Target, an ABC transporter domain-containing protein from an unclassified Roseburia (possibly one domain of it): MQALKIEKLYLKHGGFLLRDFNMELEVGQIHVITGKSGSGKSTLFRAIGGALRPEAGRILYYGKEMYEDELKIRKRMSVIYDAPNFNMELSPERLAREWKKFEPWFDREAFTSYMNRLELEMNQRVKLYSVEKCRKLMLALALSRNPELLVMDDVTSGVDTQSRQVMWEIVERYRSKQELTILFSSHHEEELLLADRVWNLDGRGKRDEVFL

Starting design, a 94-residue minibinder: MTNKEAIEKILEILKEELKKKGYDDLADSVSTALYYFQVQFFSPDTSKESKEFVLDVMKDILEEMLEEVKEDGDEDAVELIEELLELIEEELEQ

Here is the predicted structure of the unmutated complex.
Amino acid sequence: MQALKIEKLYLKHGGFLLRDFNMELEVGQIHVITGKSGSGKSTLFRAIGGALRPEAGRILYYGKEMYEDELKIRKRMSVIYDAPNFNMELSPERLAREWKKFEPWFDREAFTSYMNRLELEMNQRVKLYSVEKCRKLMLALALSRNPELLVMDDVTSGVDTQSRQVMWEIVERYRSKQELTILFSSHHEEELLLADRVWNLDGRGKRDEVFL
Amino acid sequence: MTNKEAIEKILEILKEELKKKGYDDLADSVSTALYYFQVQFFSPDTSKESKEFVLDVMKDILEEMLEEVKEDGDEDAVELIEELLELIEEELEQ
């Protein structure tokens, strides 16, 4: 059973063009997207998250396109983009409280537990967090939605080795208790070893920077 | 101006009014509502069901907020919330 299937995908954003991209991510597997620094990986993750419409092709989530089953797909999937997508003026305690109003499946008790394990302040405004702390918060928020599919765009970027280890231990502990399918990217080569399969984006948009 | 653009603008105004009056918790709720509204109404491929869910949650939040600001006598906030509720009802009827 496939958590994610991408068929003949064409993406355009700025000077970047991804053409005829195909992939399959089986339930319970960990796959990694690799490629040179640039907008290609993040553009793909935005398309997977439903924030960017592809030029052509389709993305299937558990066999359905986003428009066919949006609420169920969004409930099952957490996406961590390369930048925060939440109100930085709020404390994590306030974020969790307000998010629960719009996402009843958000688990505030799990969130508190993740925050404690990541050694993050519940009552300090997020804008005061370091980059590292903000990355750890993004993971805590994403897992607290109890996802079945977790998509992470370079979530350990700017995080020291010890903290990255704690973050991945939290993910592995989550996976030991419930089925989780993961698609991620990382600049840390040792983290690529976590994946069951690698999808390299180099050569799919590098040679042709022409818009469709 | 479309109905959804009006809702977005009035939410921003309400947020600032609540901040000025010291309703920090209510301002946070409006800020979060604005975020989810923007995601559902200005992103591609959002479903009618998803939009209605967000509008229903916003309606509940605003109705509860209206009771609190009426007790405090903040007529500016009352007017903004009542206008939002009318616009939300119109959007739900579509």

The target site includes helix residues M66, E70, L71, R94, E98, W99, K101 and F102, and loop residues G50 to P54, N85, N87, L90, E103 and W105. The binder meets it with helix 2, helix 3 and the loop between them. All structures and binding outcomes here are computed, and none comes from measurement. Each candidate is compared with the parent, the best design so far.

## Candidate 1

Q: What does S50H do in the binder's helix 3?

A: It brings a large predicted loss. S50 rests against target L71, and the mutant cannot be placed reliably on the target. The histidine ring may be too bulky here.

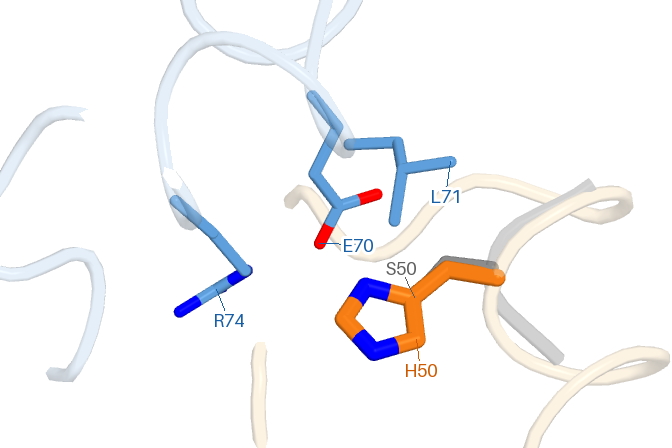
S50H near target E70, L71 and R74, with the old side chain gray, the new one orange and target residues blue. The close-ups each come from a single predicted structure, whose polar contacts are dashed; the text follows the consensus of the predictions, so the two can differ.

## Candidate 2

Q: How does V57D, also in helix 3, fare?

A: It underperforms badly in silico. V57 lies against target K101 and F102, while the mutant yields no trustworthy complex. Burying a carboxylate beside an aromatic ring is probably costly.

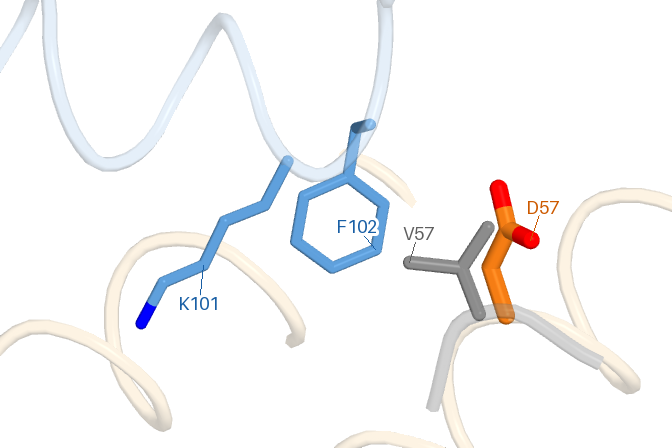
V57D with target K101 and F102.

## Candidate 3

Q: What follows from D45Y and T46S in the loop, with F53R in helix 3?

A: This candidate is predicted to bind much more tightly and becomes the parent. Y45 trades a salt bridge to target R53 for packing against target G50, R53 and M66. S46, like threonine, only grazes target E70. Binder F53 skims target F102 and P104, whereas arginine settles against target W105, a favorable kind of neighbor for a cation.

Binder S50 shifts from target L71 to a hydrogen bond with E70, V54 meets target F102, and Y36 loses its hydrogen bond to target E103. This comparison cannot credit any single mutation.

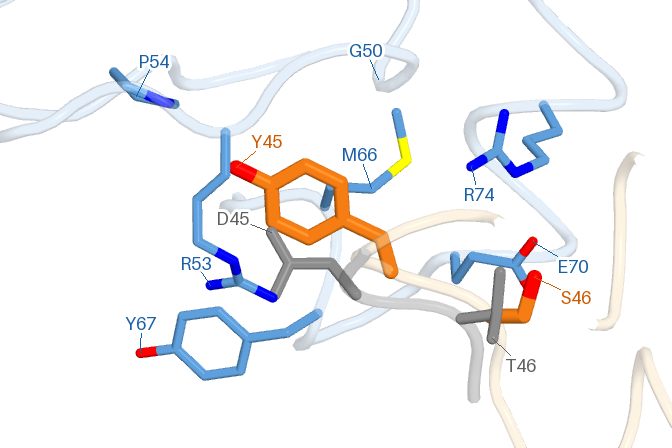
D45Y and T46S with target G50, R53, M66 and E70.

## Candidate 4

Q: What is the effect of E52K in helix 3?

A: Predicted binding is essentially unchanged, and the parent stays. Neither side chain keeps in touch with the target, which probably explains why reversing the charge matters little.

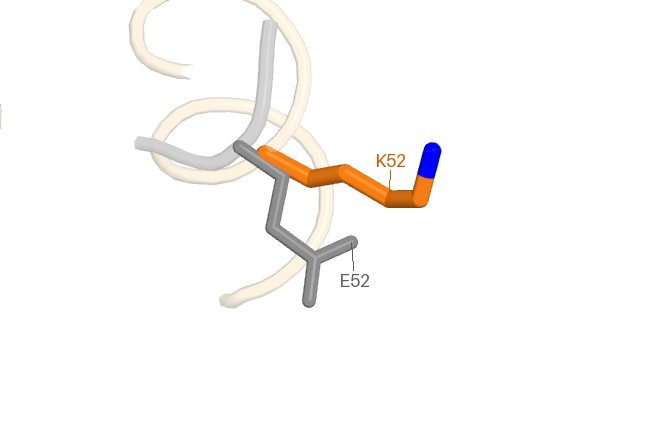
E52K, with no target residue near enough to be drawn.

## Candidate 5

Q: What happens with A33V and Q40K in helix 2, plus R53E?

A: The predicted effect is strongly negative. Position 33 only brushes target F102 either way. K40 turns a faint contact with target E70 into a salt bridge, but sits near positively charged target R74. Binder residue 53 leaves target W105 for L71, and V54 loses target F102. Lost aromatic packing or repulsion could be responsible.

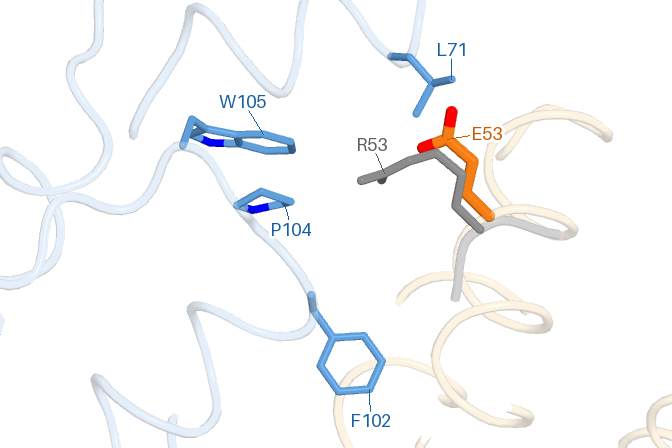
R53E with target L71, F102, P104 and W105.

## Candidate 6

Q: What does Y45D, a return to the starting residue, do?

A: It is expected to be a much weaker binder. Aspartate restores the salt bridge to target R53 and still touches M66, but gives up packing against G50 and R53. Binder V54 also slips off target F102. This isolates the tyrosine's value in the parent, and suggests that a broad ring suits this patch better than a charge pair.

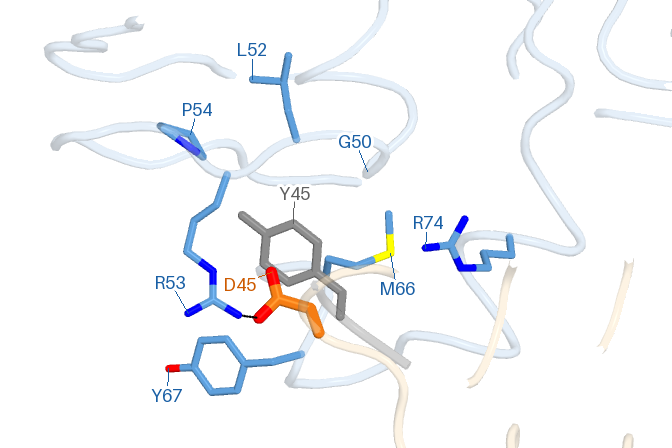
Y45D with target G50, R53 and M66.

## Candidate 7

Q: How do S29A and Q40A in helix 2 fare with V54N in helix 3?

A: Together they underperform in silico. A29 cannot make serine's hydrogen bond to target E98, and A40 loses a marginal contact with target E70. Polar N54 only skims target F102, where valine makes real contact. Binder M58 also leaves that ring, although A33 gains it. The blame cannot be divided.

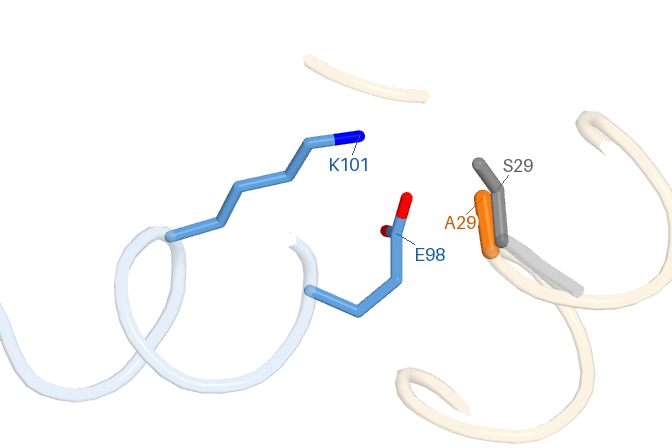
S29A with target E98 and K101.

## Candidate 8

Q: What comes of S29K?

A: It is predicted to bind far more weakly. Lysine lies along target E98 without serine's hydrogen bond and brings its charge close to target K101. Both changes plausibly hurt, and a new salt bridge from binder D25 to target R97 does not compensate.

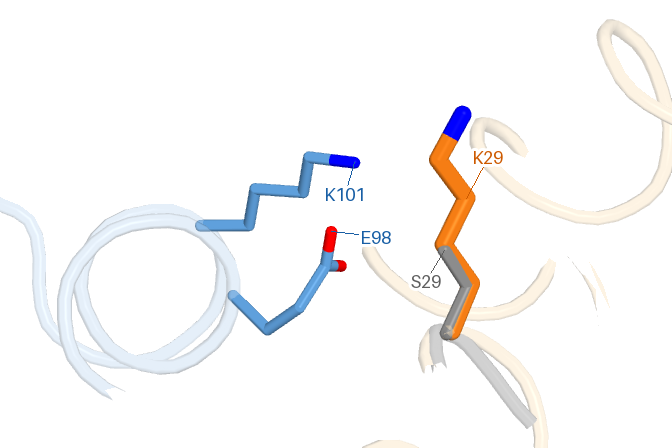
S29K with target E98 and K101.

## Candidate 9

Q: How does P44E in the loop compare?

A: The result is a large predicted loss. Glutamate keeps proline's contacts with target A51, L52 and R53, including the backbone hydrogen bond, so these do not explain it. Elsewhere, binder D25 pairs with target R97 and V54 loses target F102. Proline's rigidity may help hold the loop in shape.

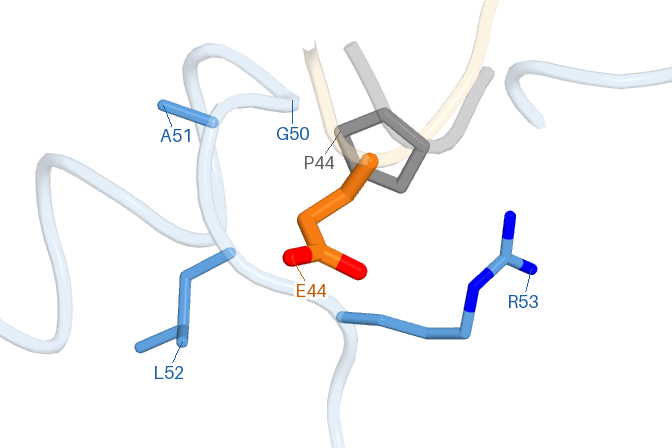
P44E with target G50, A51, L52 and R53.

## Candidate 10

Q: What does D28F do in helix 2?

A: The predicted effect is neutral, so it is not kept. D28 touches target L90 and forms a salt bridge with R94, while phenylalanine leans on both. Added packing may offset the lost charge pair.

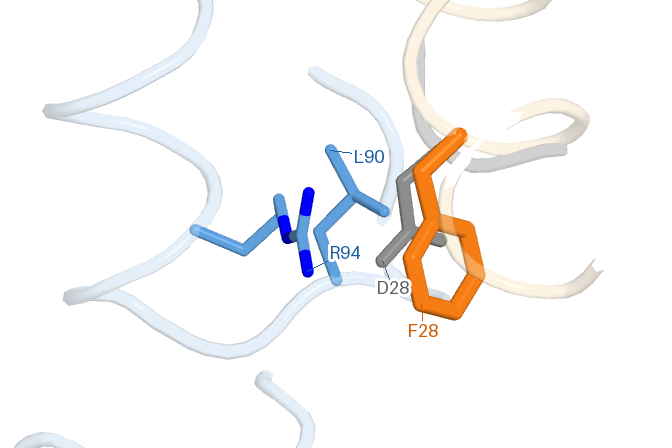
D28F with target L90 and R94.

## Candidate 11

Q: What follows from S47N in the loop?

A: This is expected to be a weaker binder. Serine's side chain hydrogen-bonds to target E70, whereas N47 does so through its backbone. Binder Q40 gains a bond to target E70, but E49 loses target L71 and V54 loses target F102. The larger residue may displace the start of helix 3.

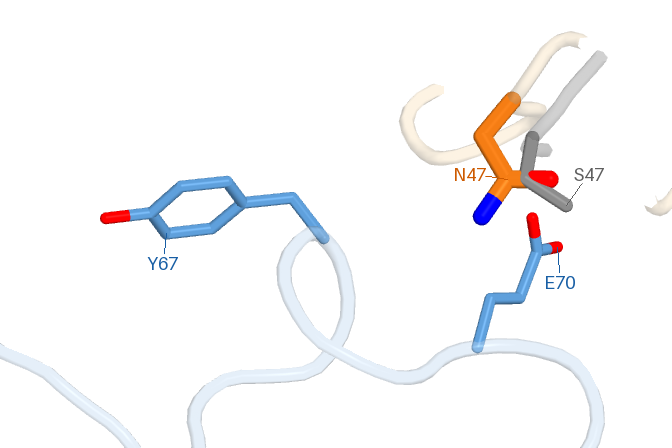
S47N with target Y67 and E70.

## Candidate 12

Q: How does T32I in helix 2 fare?

A: It performs about as well as the parent in silico and is set aside. Isoleucine keeps threonine's contacts with target E98 and F102 and reaches L90, while binder Y36 gains a hydrogen bond to target W99. Why these additions bring no gain is unclear.

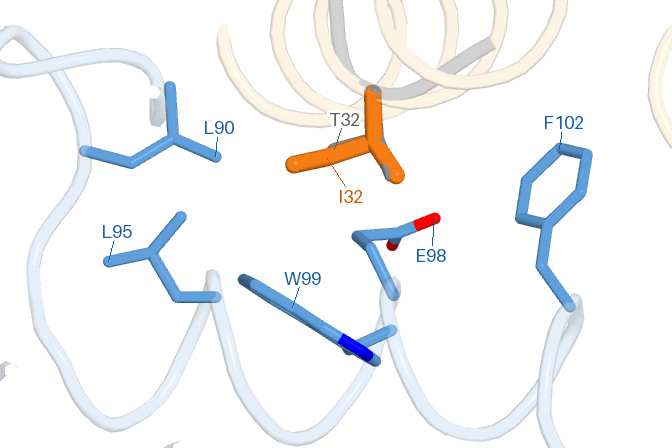
T32I with target L90, E98, W99 and F102.

## Candidate 13

Q: What happens with D25T in helix 2, Y45M in the loop and E49V in helix 3?

A: Predicted binding is much weaker. In the parent, D25 touches target R94, Y45 covers target G50, R53 and M66, and E49 meets target L71. No dependable arrangement emerges for the mutant. Losing the tyrosine is a plausible cause, given Y45D, but is not isolated here.

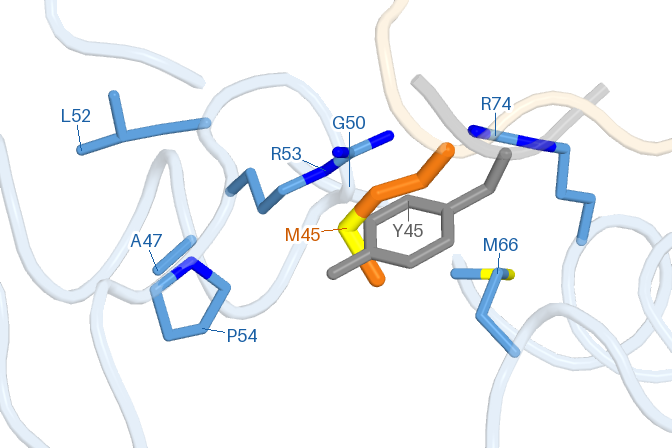
Y45M with target G50, R53 and M66.

## Candidate 14

Q: What is the effect of T32V?

A: It outperforms the parent in silico and replaces it. Valine keeps the contacts with target E98 and F102 and adds W99. Binder A33 now meets target F102, and Y36 regains its hydrogen bond to target E103. Swapping a hydroxyl for a methyl probably suits these aromatic neighbors. Since the larger isoleucine brings no gain, size seems to matter alongside hydrophobicity.

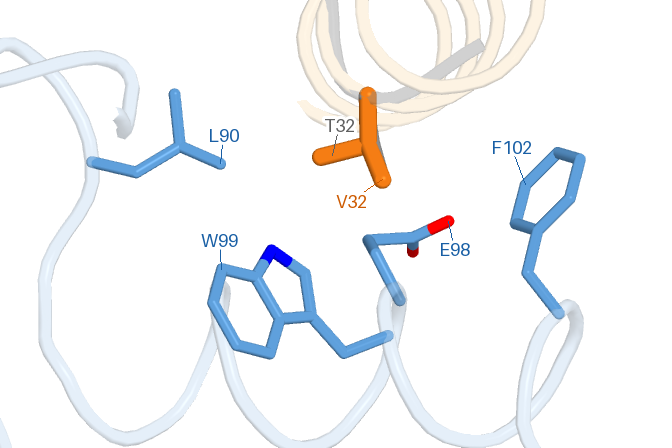
T32V with target L90, E98, W99 and F102.

## Candidate 15

Q: What comes of S47Y in the loop with S50I and V57H in helix 3?

A: A large predicted loss follows. Both serines hydrogen-bond to target E70 in the parent, and V57 sits against target K101 and F102. The mutant's placement is too uncertain to read contacts from. All three replacements are bulkier, so crowding or lost hydrogen bonds may be responsible.

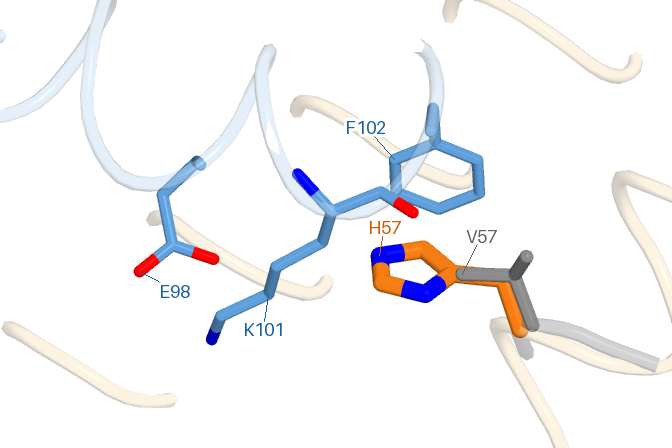
V57H laid onto the parent's pose, with target E98, K101 and F102.

## Candidate 16

Q: How does Y35S in helix 2 fare with R53I and V54F?

A: The combination underperforms heavily in silico. S35 loses tyrosine's packing and hydrogen bond with target N85. Binder R53 lies against target L71 and W105 and bonds to the F102 backbone, whereas I53 merely grazes L71. F54 keeps valine's contact with target F102, but binder M58 loses its own. New contacts from binder D25 to target R97 and S50 to target L71 do not make up the difference.

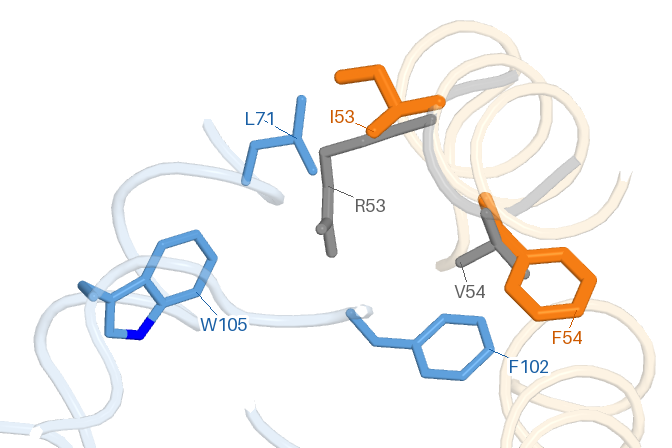
R53I and V54F with target L71, F102 and W105.

## The resulting design

Candidate 14 is the best overall, carrying T32V, D45Y, T46S and F53R. Its interface is modelled with confidence, and it is predicted to bind much more tightly than the starting design.

Final sequence: MTNKEAIEKILEILKEELKKKGYDDLADSVSVALYYFQVQFFSPYSSKESKERVLDVMKDILEEMLEEVKEDGDEDAVELIEELLELIEEELEQ

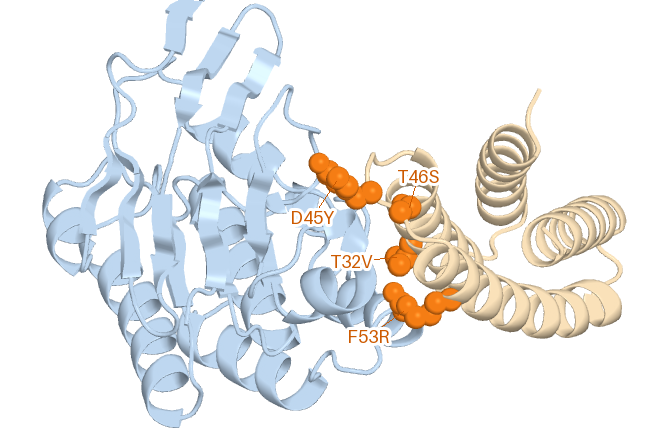
The final complex, with the target pale blue, the binder pale orange and the changed side chains as orange spheres.

## What this target wants

The predictions favor a largely nonpolar cradle around target F102, built from binder V32, A33, Y36, V54, V57, M58 and I61, with compact valine preferred at 32. In the loop, they favor proline at 44 and tyrosine at 45, against the target's G50 to R53 stretch and M66. Small hydroxyl side chains suit 29, facing target E98, and 47 and 50, facing target E70. Binder R53 against target W105 and Y35 against target N85 look worth keeping, though they are changed only alongside other mutations.

Position 52 tolerates a charge reversal, and 28 accepts aspartate or phenylalanine. The predictions disfavor acidic residues at 44, 45 and 57, lysine at 29 beside target K101, and extra bulk at 47 and 50.